User: An arginine on a helix of the Burkholderia IncN plasmid KikA protein sits in the site my nanobody is meant to bind.

Target: MKIRMLSLAAIVLAAAVSGQAEAKDNNDACGAILCLVGEAMGQGGGRACTPYLAKYFAIQVFHHGFSASRTASARRDFLNQCSSGDPAQKSLIDSRYGSKRDGP

Starting nanobody: QVQLVESGGGLVQAGGSLRLSCAASGYTPSIGLVGWFRQAPGKEREGVAAMAWEGDATLYADSVKGRFTISRDKGKNTVYLQMDSLKPEDTATYYCAAEEDGDNPFPYEQWGQGTQVTVSS

Folding the sequences together gives this model.
Amino acid sequence: MKIRMLSLAAIVLAAAVSGQAEAKDNNDACGAILCLVGEAMGQGGGRACTPYLAKYFAIQVFHHGFSASRTASARRDFLNQCSSGDPAQKSLIDSRYGSKRDGP
Amino acid sequence: QVQLVESGGGLVQAGGSLRLSCAASGYTPSIGLVGWFRQAPGKEREGVAAMAWEGDATLYADSVKGRFTISRDKGKNTVYLQMDSLKPEDTATYYCAAEEDGDNPFPYEQWGQGTQVTVSS
Repeated sequence: MKIRMLSLAAIVLAAAVSGQAEAKDNNDACGAILCLVGEAMGQGGGRACTPYLAKYFAIQVFHHGFSASRTASARRDFLNQCSSGDPAQKSLIDSRYGSKRDGP
Repeated sequence: QVQLVESGGGLVQAGGSLRLSCAASGYTPSIGLVGWFRQAPGKEREGVAAMAWEGDATLYADSVKGRFTISRDKGKNTVYLQMDSLKPEDTATYYCAAEEDGDNPFPYEQWGQGTQVTVSS
């Protein structure tokens, strides 16, 4: 049977995902990762970290009261705005802090 | 009050391996994070590895990535640090610590007494 030119189907879509030239990282998200990793490794960043931690923990989702699962999802989406962030660091932050209502 | 006790330290030649254990006894509150820390003479204590008690998330210092592995056994309330490809610069007192899963999520509040690891060249 007739086979269409495949150059369009596979390689063009791969070119559309050359998203390694991603949009610029969100500094608030990257700062939150650095600061929360510091806390987890016993080296908190002090006052310089206050605004970053505040933004992260201010992300709270309510659905008939505080929703831990929806909050964790929103915080994960926020951290992923730092595409340069280490996935293992994000995963630890999500696991430990993602569903907690209050922070410092 | 929970009590953390490290064991498994000792003297080993460079390139060798050790496995540290940290057993929790007494009343064990909900644990958020567990971690291994080390302090060499004249240096500040540094985090080596951390793990969320729930799930499988782990984090390592850059200096030990690929050589050290943190794990835990919930049934035994025990945390492990497998240390492979040891170097003289890994020489330190190693401490385990636990962060209680409570309203103050940041300070590690429970610490062990430490176990010495000495890596000879």

Advisor: That is Arg96, numbering each chain sequentially rather than by an antibody scheme. All structures and outcomes here are computed, not measured. Mutations are always the binder's, and the residues they contact are the target's. Each variant is compared with the baseline, the best design so far.

User: Leu33 rests on Ala40 and Arg96, while Ala50, Thr58 and Gly102 only graze the target. Does L33M+A50M+T58A+G102S raise predicted binding?

Advisor: It doesn't; predicted binding falls sharply, leaving no reliable pose. The methionines may crowd the surface around target Ala40.

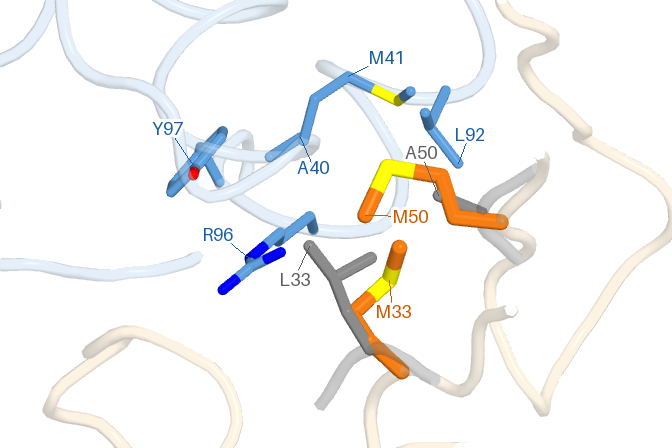
L33M and A50M near target Ala40, Met41 and Arg96, with old side chains gray, new ones orange and target residues blue. The close-ups each come from a single predicted structure, whose polar contacts are dashed; the text follows the consensus of the predictions, so the two can differ.

User: Tyr108 lies against Ala40 and hydrogen-bonds to its backbone. Can I order L33M+Y108I without losing binding?

Advisor: No, expect a steep drop, with no dependable pose. Isoleucine cannot make that hydrogen bond, though Met33 may share the blame.

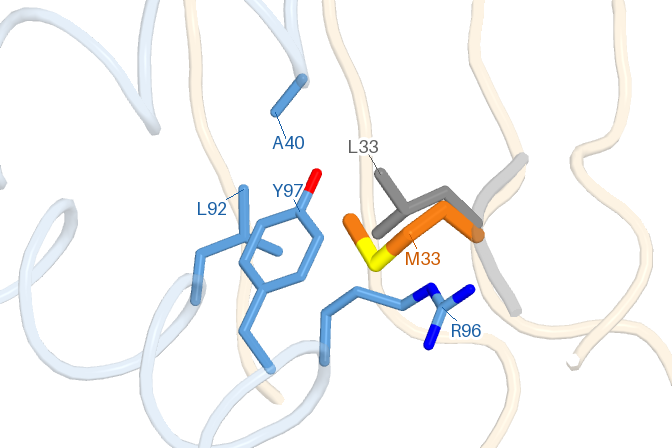
L33M near target Ala40 and Arg96.

User: Gly32 brushes Arg96, Pro105 meets Tyr97, and Phe106 nestles among Leu36, Glu39, Phe57, Tyr97 and Pro104. Does G32K+P105M+F106I push affinity up or down?

Advisor: Far down, in the prediction, and placement becomes uncertain. Lysine may repel Arg96, and isoleucine may underfill the ring's pocket.

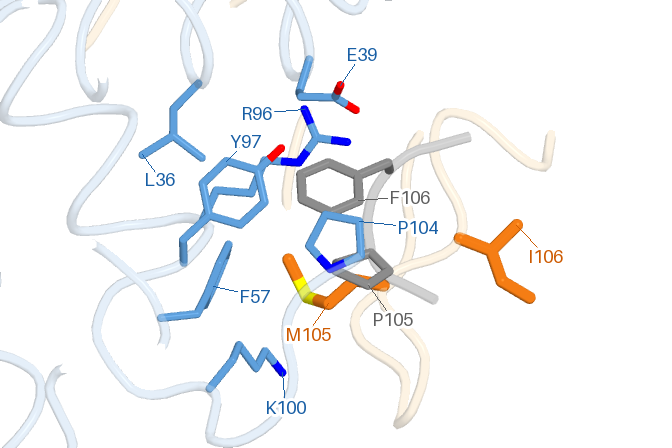
P105M and F106I near target Leu36, Phe57 and Tyr97.

User: Gly55 has no stable contact, and Leu59 touches Val37, Met41, Gln89 and Leu92. What happens with G55T+L59N+G102T+P105V?

Advisor: Predicted binding improves, making this the baseline. Thr55 hydrogen-bonds to Ser95, and Asn59 to Gln89 while retaining Met41. Val105 reaches Tyr97, Lys100, Gly103 and Pro104, Thr102 stays peripheral, and Phe106 loses Glu39 and Pro104. The new hydrogen bonds plausibly help, but no mutation is isolated.

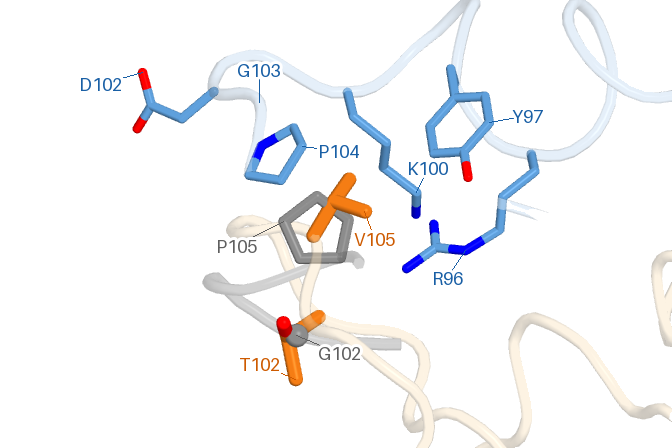
P105V and G102T near target Arg96, Tyr97 and Lys100.

User: Ala52 skims Leu92 and Ser95, and Ala57 sits against Ser91 and Leu92. Say whether G32W+A52R+A57W raises binding.

Advisor: It doesn't; modelled binding is far weaker, without a convincing pose. These large side chains probably lack room.

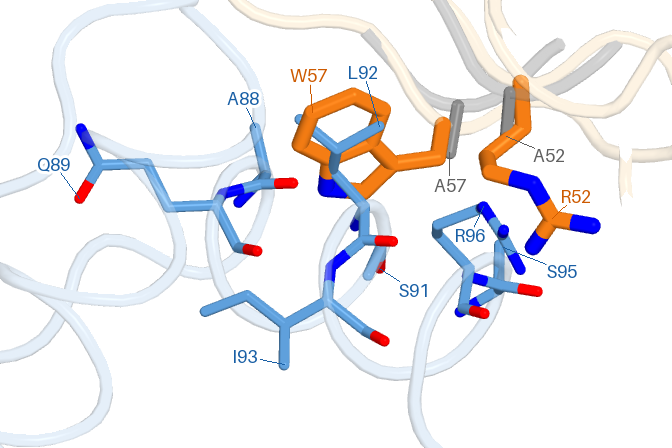
A57W and A52R near target Ser91, Leu92 and Ser95.

User: Thr58 grazes Ala88 and Leu92, and Val105 lies against Tyr97 and the following loop. Is G32S+A52G+T58R+V105I safe to order?

Advisor: No, binding is expected to drop heavily. With no trustworthy pose, the cause is unclear.

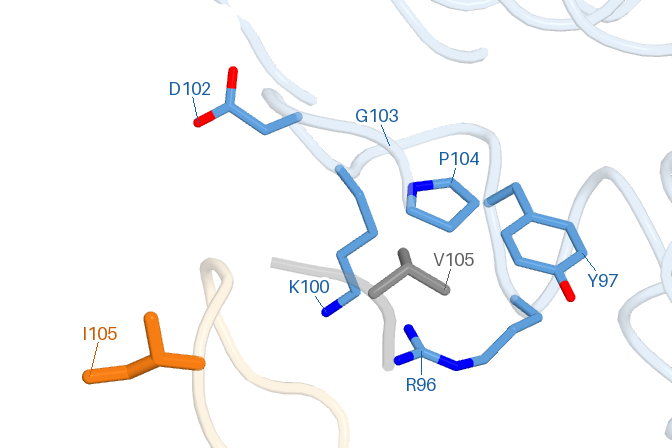
V105I near target Tyr97, Lys100 and Pro104.

User: Glu99 forms a salt bridge with Arg96, Asp103 brushes the Lys100 loop, and Tyr108 covers Ala40 and Gly42. Which way does E99V+D103L+Y108K move affinity?

Advisor: Down, by a large predicted margin, with no settled pose. Removing acids and adding lysine probably suits this basic patch poorly.

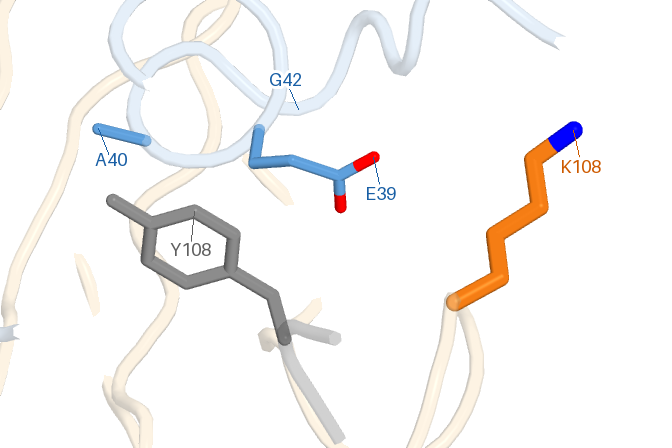
Y108K near target Glu39, Ala40 and Gly42.

User: Asn59 bonds to Gln89, and Asp101 pairs with Arg96 and Lys100. What if we go with N59Q+D101T?

Advisor: Computed binding gets much weaker, and the pose is unresolved. Threonine cannot keep those salt bridges, and glutamine may overshoot Gln89.

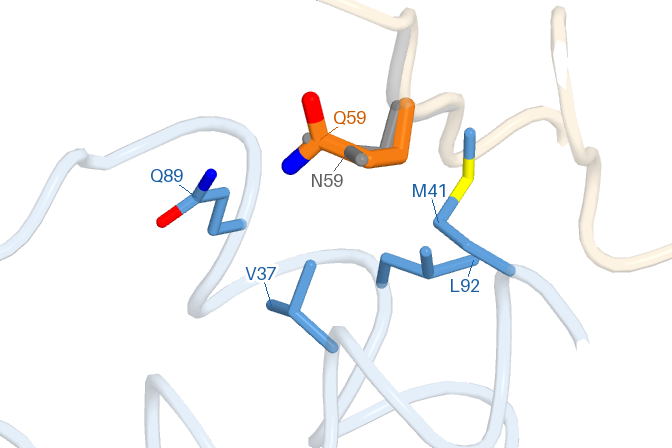
N59Q near target Met41 and Gln89.

User: Neither Pro29 nor Pro107 steadily touches the target. Does P29S+P107K raise binding?

Advisor: It does in the prediction, and both join the baseline. Neither new residue makes stable contact, but Phe106 gains packing against Tyr97, while Val105 loses Tyr97, Lys100 and Gly103. Removing prolines may let the loops resettle; the contacts alone don't explain the gain.

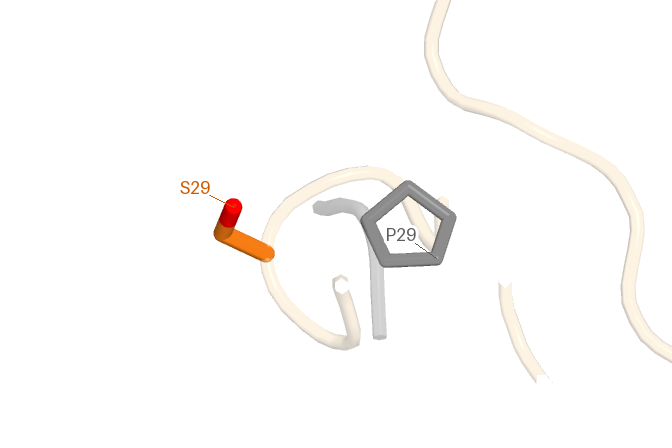
P29S, with no target residue close enough to draw.

User: Leu33 contacts Ala40 and Arg96, Met51 skims Leu92, Glu100 has a backbone hydrogen bond with Arg96, and Asp103 now lacks a steady partner. Can I safely order L33I+M51T+E100L+D103S?

Advisor: No, predicted binding drops greatly. Those contacts persist, Ser103 brushes Arg96 and Glu99 packs against it. However, binder Arg45 loses its backbone hydrogen bond with Gln43, and binder Lys65 its salt bridge with Asp86, suggesting the framework sits less well.

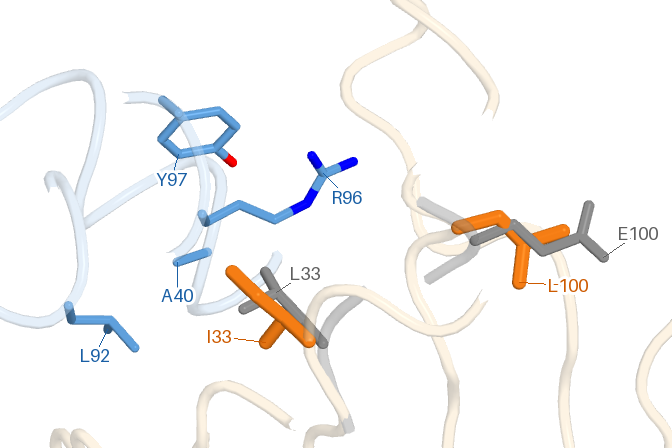
L33I and E100L near target Ala40 and Arg96.

User: Asn104 grazes Asp102 and Gly103, and Phe106 leans on Tyr97. Does G32S+A52L+N104H+F106L send affinity up or down?

Advisor: Steeply down, as modelled, with no credible pose. Losing the aromatic ring or crowding target Leu92 could be responsible.

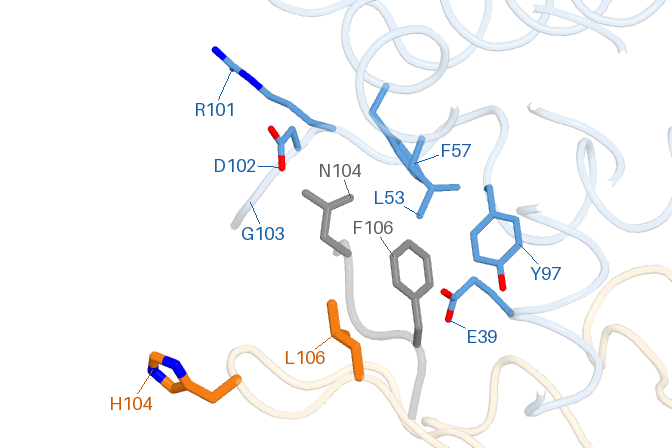
F106L and N104H near target Phe57, Tyr97 and Asp102.

User: Ala57 touches Leu92, while Thr102 skims Arg96, also a partner of Leu33. What happens with L33V+A57P+T102P?

Advisor: Predicted binding gets far weaker, and no clear pose emerges. The prolines may distort their loops, and valine has less reach than leucine.

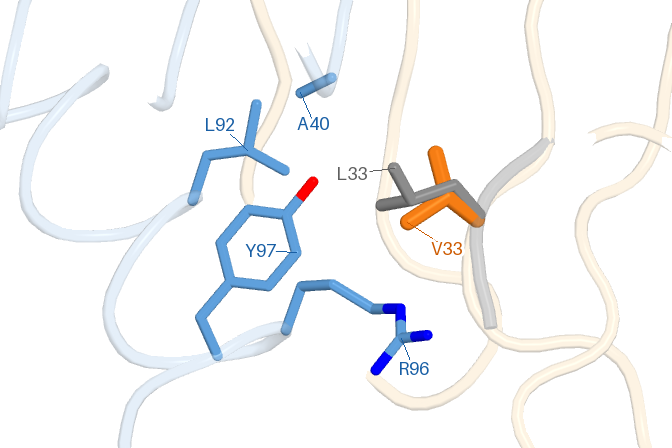
L33V near target Ala40 and Arg96.

User: Asn59 and Tyr108 hydrogen-bond to Gln89 and Ala40 respectively, while Thr58 and Asn104 make only glancing contact. Say whether T58N+N59F+N104I+Y108F raises binding.

Advisor: It doesn't; computed binding plunges, leaving placement uncertain. Phenylalanine can supply neither side-chain hydrogen bond, which may contribute.

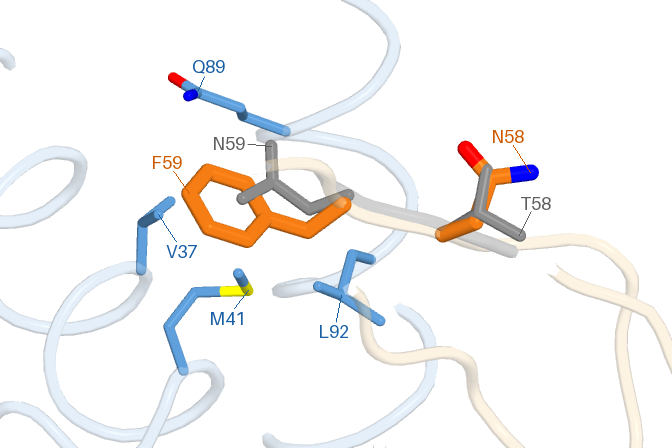
N59F and T58N near target Met41, Gln89 and Leu92.

User: Ala57 meets Leu92, and Asn59 meets Met41 and Gln89. Can I order A57L+N59L without worry?

Advisor: No, expect much weaker binding. Leu57 touches Ser91 and Leu92, and Leu59 recovers its original packing but lacks the Gln89 hydrogen bond. Extra hydrophobic contact apparently doesn't repay that loss, or the bulk at binder position 57.

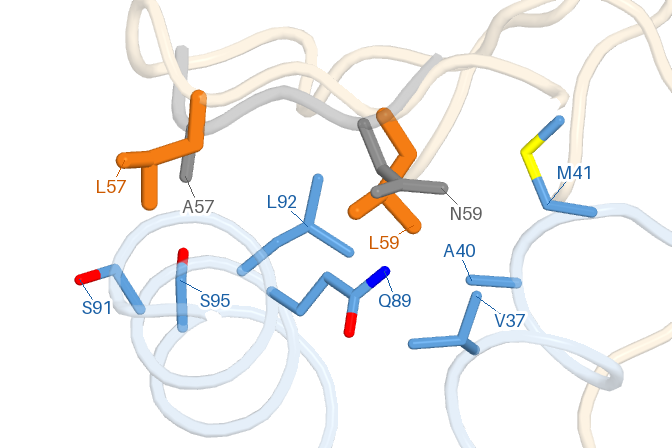
N59L and A57L near target Met41, Gln89 and Leu92.

User: Ala52 lies close to Leu92 and Ser95, and Asp101 bridges Arg96 and Lys100. Which way does A52Y+D101W push affinity?

Advisor: Far down, by prediction, without a reliable pose. Lost charge pairing and aromatic bulk are both plausible causes.

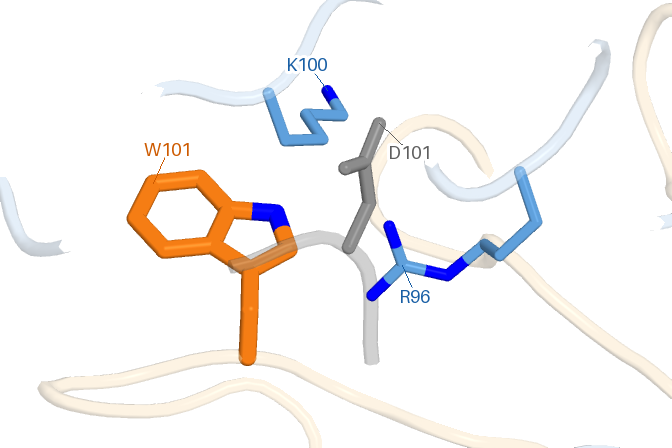
D101W near target Arg96 and Lys100.

User: Gly32 brushes Arg96, Glu99 salt-bridges it, and Glu100 has a backbone hydrogen bond with it. What happens with G32E+E99Q+E100L?

Advisor: Modelled binding improves, giving a new baseline. Glu32 pairs with Arg96 and Lys100, while Gln99 hydrogen-bonds to Arg96, Tyr97 and the Glu39 backbone. Leu100 only grazes Arg96. Val105 gains a backbone hydrogen bond with Arg96, and Phe106 gains Leu36 and Leu53, although the bridges from Asp101 to Arg96 and Lys65 to Asp86 disappear. Placing the acid in CDR1 may preserve charge pairing while freeing binder position 99 for hydrogen bonding.

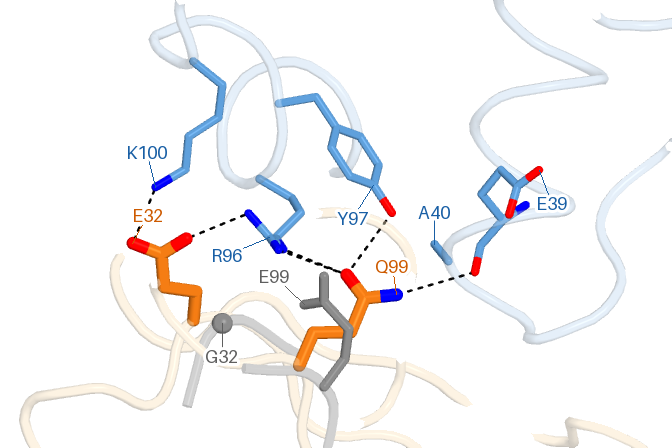
E99Q and G32E near target Glu39, Arg96, Tyr97 and Lys100.

User: Gln99 holds that network, Asp101 still pairs with Lys100, and Leu33 rests on Ala40 and Arg96. Does L33Y+T58W+Q99Y+D101Y raise binding?

Advisor: It doesn't; predicted binding is far lower, with no firm pose. The rings probably disrupt the polar fit around target Arg96.

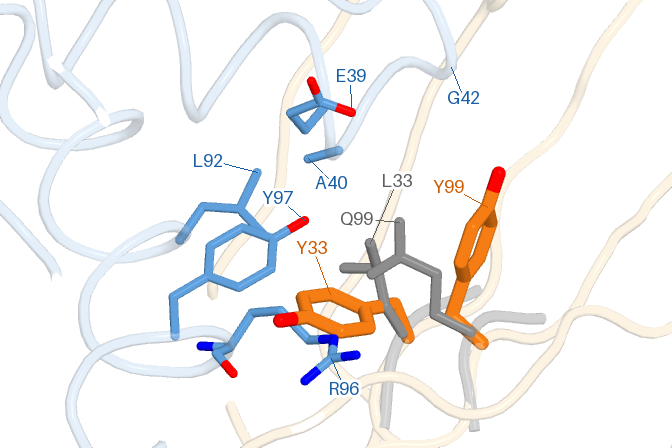
Q99Y and L33Y near target Glu39, Ala40 and Arg96.

User: Glu32 bridges Arg96 and Lys100, Met51 grazes Leu92, and Asn59 bonds to Gln89. Can I order E32D+M51R+N59F without losing binding?

Advisor: No, a large drop is predicted. Asp32 keeps both bridges, Arg51 only skims Leu92, and Lys65 regains Asp86. Phe59 touches Val37, Met41 and Gln89 without the hydrogen bond. That loss, or a poorly accommodated Arg51, may explain the drop.

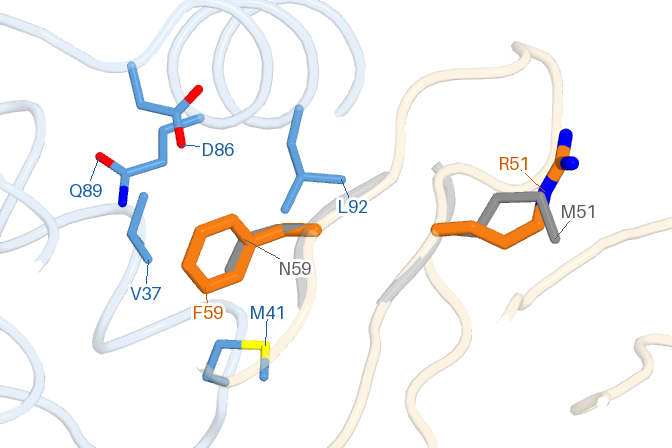
N59F and M51R near target Met41, Gln89 and Leu92.

User: Which design comes out best, and what does this target want?

Advisor: The best carries G55T+L59N+G102T+P105V, P29S+P107K and G32E+E99Q+E100L. It has a confidently modelled interface and is predicted to bind far better than the start.

Final nanobody: QVQLVESGGGLVQAGGSLRLSCAASGYTSSIELVGWFRQAPGKEREGVAAMAWETDATNYADSVKGRFTISRDKGKNTVYLQMDSLKPEDTATYYCAAQLDTDNVFKYEQWGQGTQVTVSS

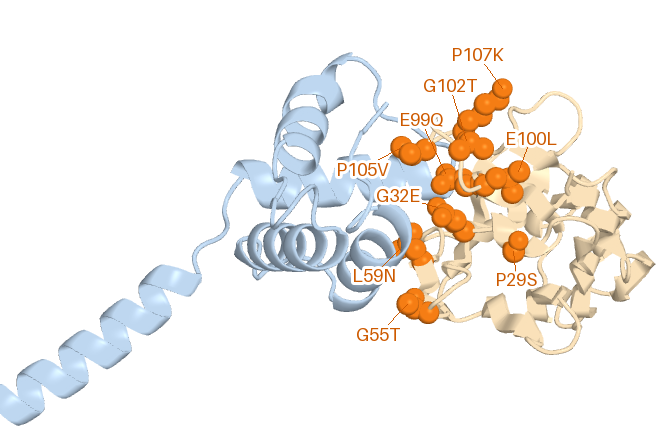
The whole final complex, with the target pale blue, the binder pale orange and side chains that differ from the start as orange spheres.

The predictions favor acids at binder positions 32 and 101 facing the target's Arg96 and Lys100 patch, with a hydrogen-bonding glutamine at 99. In CDR2 they favor compact polar residues, Thr55 for target Ser95 and Asn59 for target Gln89, with alanines at 52 and 57. Binder Leu33 and Tyr108 cover target Ala40, framework Phe37 covers Met41 and Gly42, and Phe106 fills the pocket lined by Leu36, Leu53, Phe57 and Tyr97.

Because the mutations come in groups, these individual preferences are inferences. They argue against replacing binder Leu33, Phe106 or Tyr108, removing the charge at 101, adding bulk against the target's Leu92 helix, or trading hydrogen bonds for hydrophobic contact.